A tyrosine on the last helix of the target, a YlxR domain-containing protein from Chloroflexota, is the only aromatic residue in a site that also takes in nearby strands and a proline-rich tail. All structures and outcomes here are computed, not measured.

Target: MPKNRHVPERSCVACGAKMPKSQLVRIVRTGQGPIIVDISGRESGRGAYLCHIPECWDRALGKGALERSFKQALSAQDLGTVQTYYESNIAPPATAP

Starting minibinder: SEREREREARLLERRIEAAIREYRRTGRFSREAILEVFNMTPAAYERFRAAGWSDAQIFEYLFERRRRFFSRREFERLMRRLREVLAQ

A model of the two together, with the target as the first chain:
Amino acid sequence: MPKNRHVPERSCVACGAKMPKSQLVRIVRTGQGPIIVDISGRESGRGAYLCHIPECWDRALGKGALERSFKQALSAQDLGTVQTYYESNIAPPATAP
Amino acid sequence: SEREREREARLLERRIEAAIREYRRTGRFSREAILEVFNMTPAAYERFRAAGWSDAQIFEYLFERRRRFFSRREFERLMRRLREVLAQ
């Protein structure tokens, strides 16, 4: 059986929880380019990590946790990228219409 | 960069159109197409399904949330095409 090994851990920028980075969503600013959600983990750039918990995403989007982590303001388009990932993957869906 | 953002918009449009063509042919969106078009994890998809959403409902809902990536005219054209195939 594979041994439990140290895996790289990261902290959620919203709540500070530390866990293996595979359990977090990585958000990357690519140089001076756009923010992207880096599913593969292979994008170059400084990453900010978030839990899959809606409350953490509310803080990232509404309380500036991502901007503090990147030390930069985020454009409306960058916030839109994060918001659409939230809506697709993190927010609990309402009961079907 | 602006080039990367424009490329992302064109890719999304291409994927939406391909999914609409497939729906016209088969009457269904494949799960894989929904995951790819909307950058969706399997777990997120299953949560929508467990909440009673059909694939067509998921597709239309999430596409509406992508309005900001298109001009008004492009978005209205694509949404009209989508709604036309869903109505048949």

Every swap is made in the incumbent, the best binder so far. The starting design cannot be placed reliably on the target.

Checked p.Met40Lys+p.Ala51Tyr in silico; looks like a downgrade. The binder gains a charge in a loop and a bulky ring on helix 3, but neither design has a trustworthy pose to explain the result.

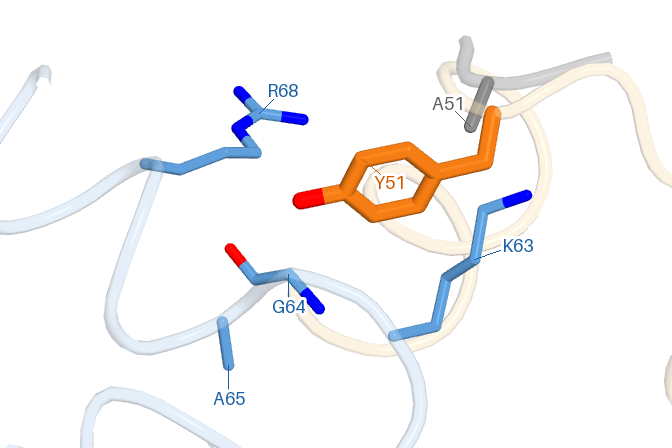
p.Ala51Tyr near target Lys63 and Arg68, with the old binder laid onto the new pose (old side chain gray, new orange, target blue). In every panel, a dashed line is a polar contact in that particular model; the text counts only contacts that most of the models share.

In silico, p.Met40Asn+p.Thr41Arg should lower affinity. Both loop positions become more polar, and placement remains too uncertain to suggest a cause.

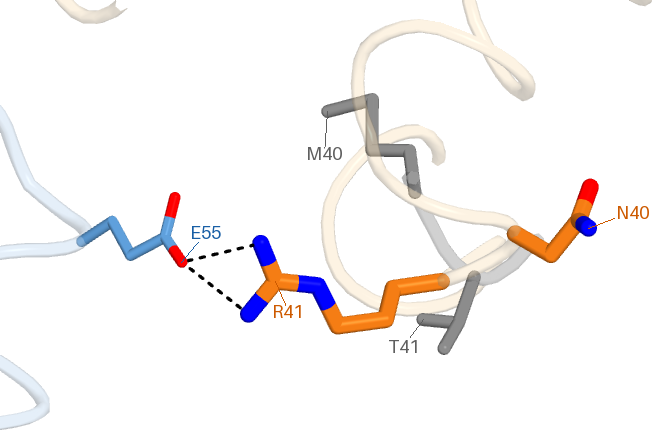
p.Met40Asn+p.Thr41Arg near target Glu55, with the old binder laid onto the new pose.

With p.Arg5Tyr+p.Glu8Gln, the binder is predicted to bind far more avidly. A credible pose appears. On binder helix 1, Tyr5 rests against target Pro34, Gln77 and Asp78 and hydrogen-bonds to Ser75 and Asp78, while binder Gln8 also meets Pro34. An aromatic ring plausibly suits the proline surface, though neither swap is isolated. Both carry forward.

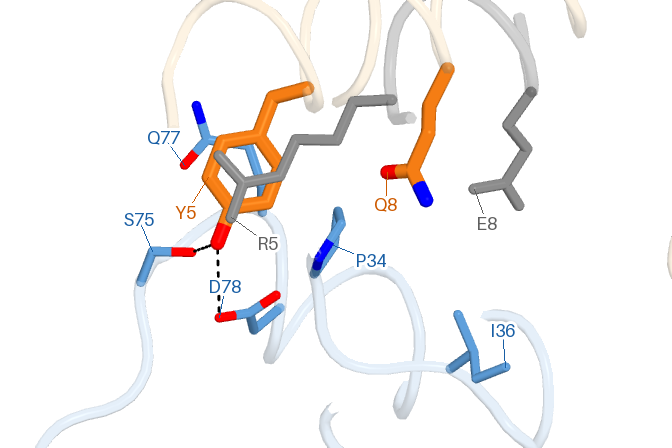
p.Arg5Tyr+p.Glu8Gln with target Pro34, Ser75, Gln77 and Asp78.

The p.Asn39Gln+p.Phe48Trp variant is computed to bind far more strongly than the incumbent, and replaces it. Binder loop residue 39 trades contact with target Tyr85 for a hydrogen bond to the target's Val37 backbone. On helix 3, Trp48 keeps phenylalanine's contact with target Pro93 and adds a bond to the target's Ser88 backbone. Longer reach and the indole NH may both help. Binder Ala51 and Trp53 gain tail contacts, while a few others lapse.

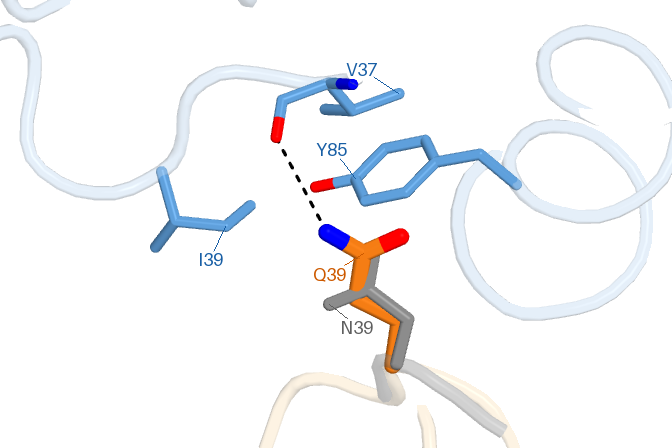
p.Asn39Gln with target Val37, Ile39 and Tyr85.

Checked p.Leu35Met+p.Ala44Gly in silico; looks like an upgrade, and both swaps stay. Position 35 on binder helix 2 has no lasting target contact, and Gly44 on helix 3 only grazes target Ser88 and Asn89, where alanine sat against Asn89. Binder Phe38 and Gln39 gain hydrogen bonds to target Ser88 and Thr81 respectively, while binder Arg66 loses one to Ser88. The benefit may be an indirect resettling.

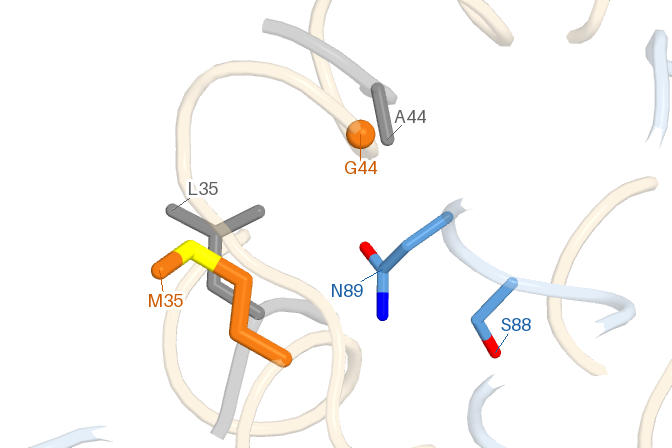
p.Leu35Met+p.Ala44Gly with target Ser88 and Asn89.

In silico, p.Gln39Asn+p.Trp48Tyr should lower affinity. The binder's shorter Asn39 touches target Tyr85 but gives up the bond to the Thr81 backbone. Binder Tyr48 still meets target Pro93, yet bonds to the backbone of Glu87 instead of Ser88. Either change in reach could be responsible.

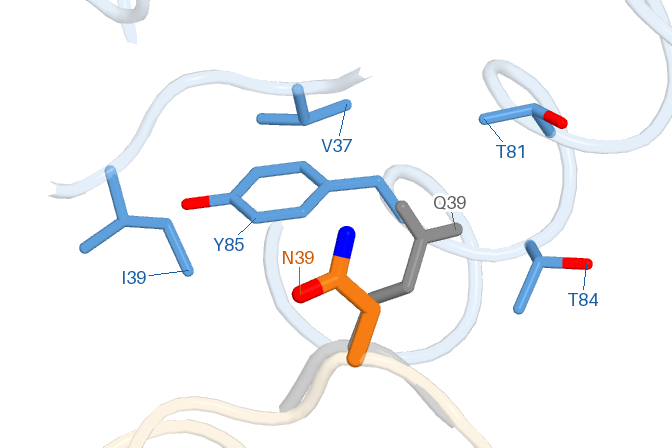
p.Gln39Asn with target Val37, Thr81 and Tyr85.

With p.Glu4Phe+p.Ala9Glu+p.Arg47Trp, the binder is expected to bind far less avidly. No dependable pose remains. In the incumbent, Glu4 touches target Gly33, Ala9 skims target Gln77, and Arg47 hydrogen-bonds to the target backbone at Asn89 and Ala91. Tryptophan is unlikely to reproduce that bridge, but the helix 1 swaps may also hurt.

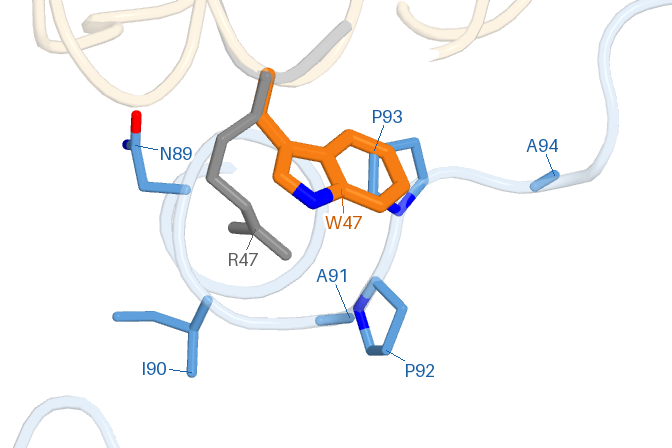
p.Arg47Trp near target Asn89, Ala91 and Pro93, with the variant laid onto the earlier pose.

The p.Glu4Ile+p.Phe38Tyr variant is modelled as binding far more weakly than the incumbent. Binder residue 4 moves from target Gly33 to Ala76 and Gln77, and binder Ser1 and Gln8 lose their hydrogen bonds to target Gln32 and Gln77. Binder Tyr38 keeps its backbone bond to target Ser88. This suggests a displaced helix 1, without clearing the added hydroxyl.

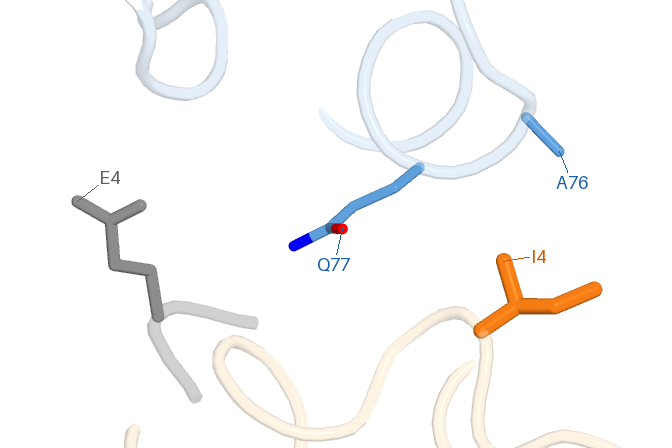
p.Glu4Ile near target Ala76 and Gln77, with the old binder laid onto the new pose.

Checked p.Arg65Ile+p.Phe69Ile in silico; looks like a major downgrade. On binder helix 4, Ile65 touches target Glu87 without arginine's salt bridge. Ile69 merely brushes target Gln77, where phenylalanine covered Gln77 and Gly80. A broad ring may suit the flat patch over a helical glycine, and two beta-branched residues may also strain the binder helix.

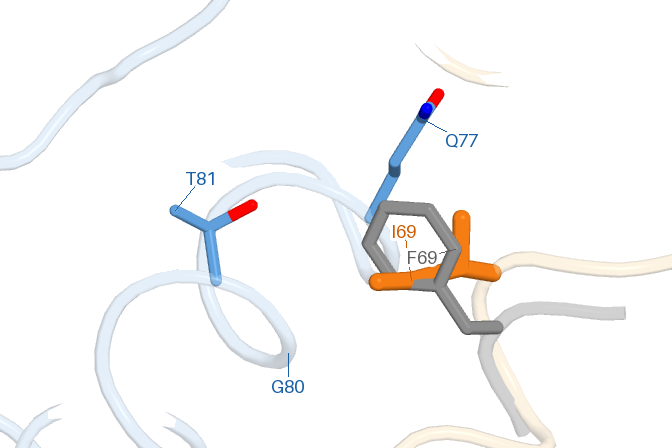
p.Phe69Ile with target Gln77, Gly80 and Thr81.

In silico, p.Gln8Lys+p.Arg47Met should reduce affinity. Binder Lys8 stays against target Pro34 but drops the hydrogen bond to Gln77. Binder Met47 touches target Pro92 rather than Pro93, and its side chain cannot donate arginine's bonds to the target backbone. Lost hydrogen bonding at both sites is a likely cost.

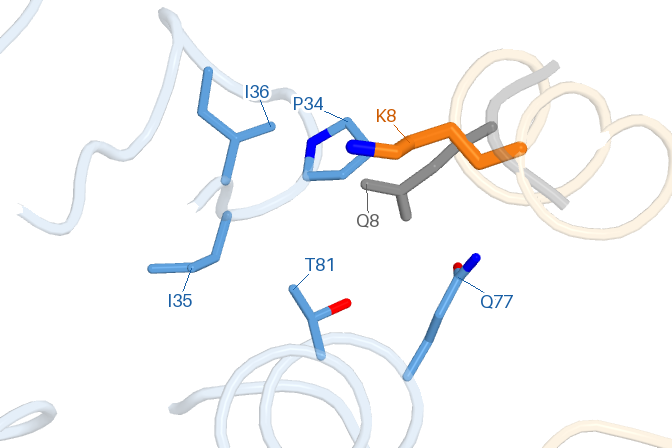
p.Gln8Lys with target Pro34, Ile35 and Gln77.

With p.Ala9Thr+p.Met40His+p.Ala51Lys, predicted binding is far less avid. The pose becomes unreliable. The incumbent's Met40 lies against target Ser88 and its Ala51 against target Pro93, so a rigid ring or long charged chain may fit poorly there. The effect of binder Thr9 cannot be separated.

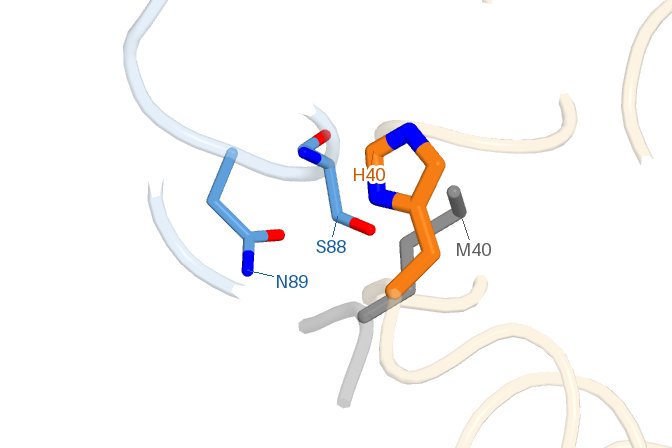
p.Met40His near target Ser88 and Asn89, with the variant laid onto the earlier pose.

The p.Gln39Gly+p.Thr41Glu variant is computed to bind much less strongly than the incumbent. Glycine removes the bond to the target's Thr81 backbone and may loosen the binder loop. Binder Glu41 gains a hydrogen bond to target Tyr85 but loses threonine's side-chain hold on target Asn89. New bonds from binder Arg66 apparently do not compensate.

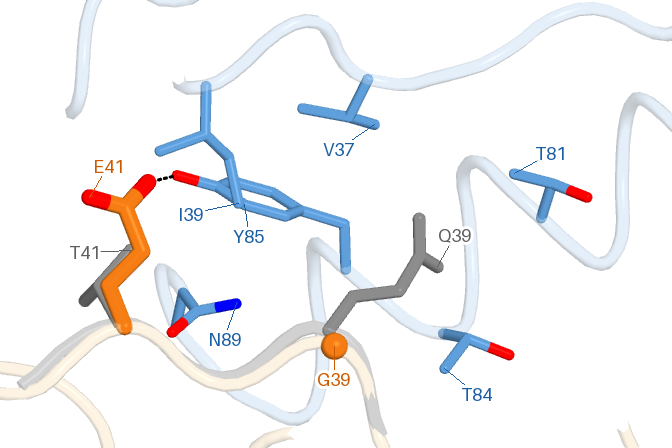
p.Gln39Gly+p.Thr41Glu with target Thr81, Tyr85 and Asn89.

Checked p.Ala51Thr+p.Arg65Lys in silico; looks like a wash, so the incumbent stays. Binder Thr51 meets target Pro93 as alanine does, and Lys65 retains contact with target Glu87 but not the salt bridge. That bridge therefore seems dispensable, at least in this pairing.

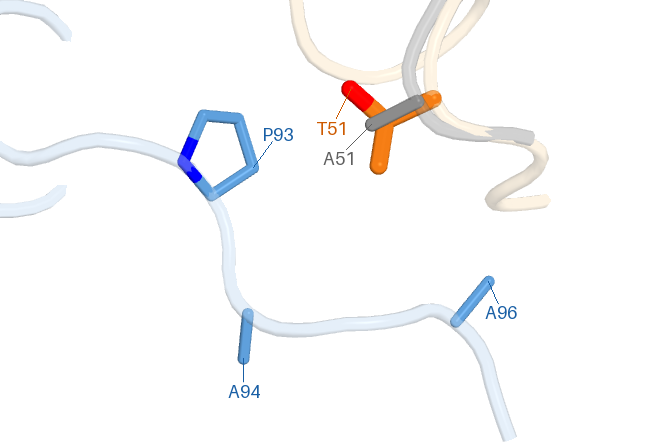
p.Ala51Thr with target Pro93, Ala94 and Ala96.

In silico, p.Trp48Tyr+p.Arg65Glu should sharply lower affinity. The variant cannot be positioned with confidence. It removes the indole that bonds to target Ser88 and puts an acid where arginine pairs with target Glu87. Repulsion may explain why it fares worse than the earlier Tyr48 variant.

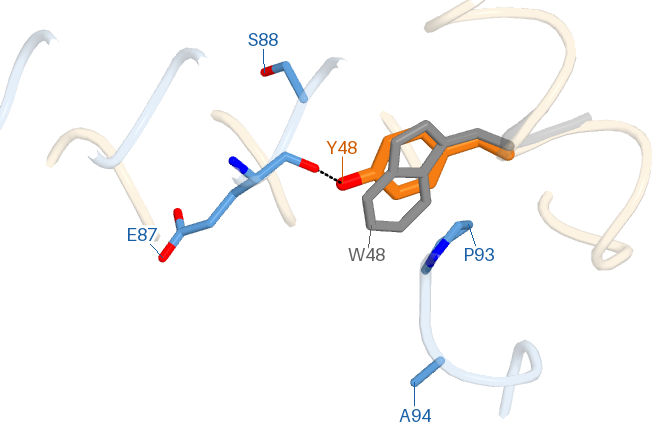
p.Trp48Tyr with target Glu87, Ser88 and Pro93.

With p.Met40Asn+p.Trp48Ile, the binder is expected to bind much less avidly. Its placement is again unresolved. Both replaced residues contact target Ser88 in the incumbent, and isoleucine offers neither a side-chain donor nor a ring for target Pro93, which may account for part of the loss.

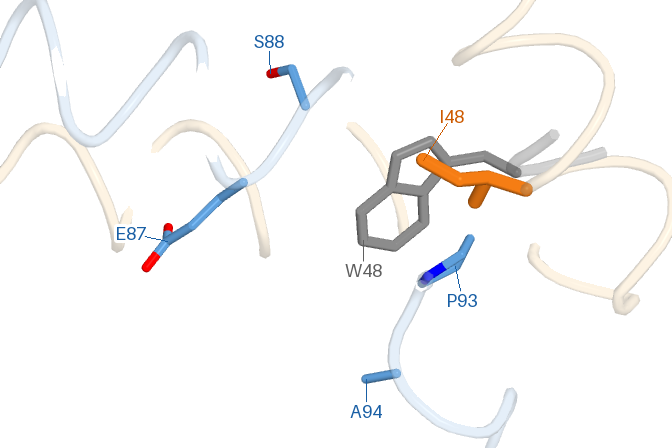
p.Trp48Ile near target Ser88 and Pro93, with the variant laid onto the earlier pose.

The p.Glu17Val+p.Ile20Ala+p.Gln57Asp variant is predicted to bind more strongly than the incumbent, and succeeds it. Binder positions 17 and 20 on helix 1 make no persistent target contact, and Asp57 on helix 4 touches target Pro97 just as glutamine does. Elsewhere, binder Gln8 gains a bond to the target's Ile35 backbone, while binder Phe38 and Arg66 settle against target Thr84 and Gly80 respectively. The swapped residues' own contacts do not explain the gain.

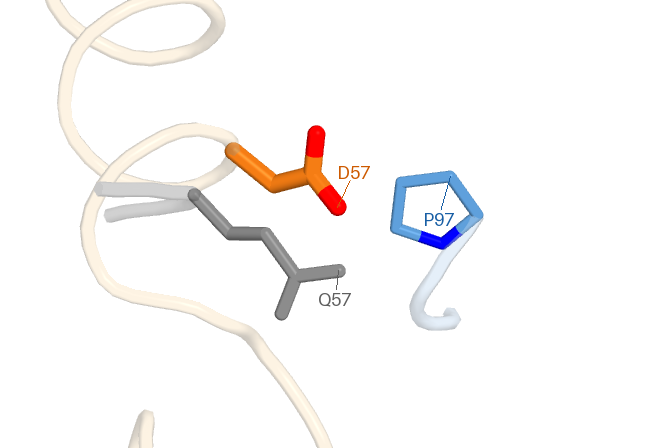
p.Gln57Asp with target Pro97.

This last variant is the best overall, with predicted binding far better than the start. It carries p.Arg5Tyr+p.Glu8Gln, p.Asn39Gln+p.Phe48Trp, p.Leu35Met+p.Ala44Gly and p.Glu17Val+p.Ile20Ala+p.Gln57Asp.

Final design: SEREYERQARLLERRIVAAAREYRRTGRFSREAIMEVFQMTPAGYERWRAAGWSDADIFEYLFERRRRFFSRREFERLMRRLREVLAQ

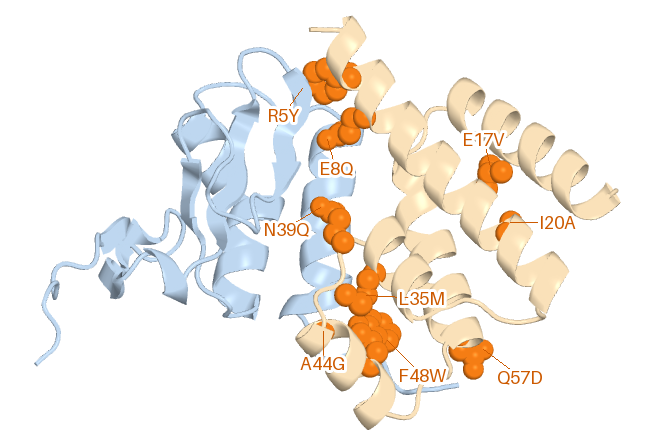
The final complex, with the target pale blue, the binder pale orange and side chains changed from the start as orange spheres.

The predictions favor a binder that sets rings against the target's prolines and helical glycine and offers hydrogen bonds to its exposed backbone. Around target Pro34 and Gln77, that means binder Tyr5 and the neutral amide of Gln8. Along the target helix, they favor binder Gln39 reaching to Thr81, flexible Met40 beside Ser88, small polar Thr41 holding Asn89, and aromatic Phe69 over Gly80, with arginine or lysine at binder position 65 facing Glu87. Toward the tail, binder Arg47 and Trp48 combine bonds to the target backbone with contact on Pro93, supported by a small residue at binder position 51 and by Trp53.

The predictions disfavor variants with a bulky hydrophobe at binder position 4, a shortened side chain at 39, a polar replacement at 40, an acid at 41 or 65, or the loss of Arg47, Trp48 or Phe69. Because every variant combines swaps, each single-position preference remains an inference.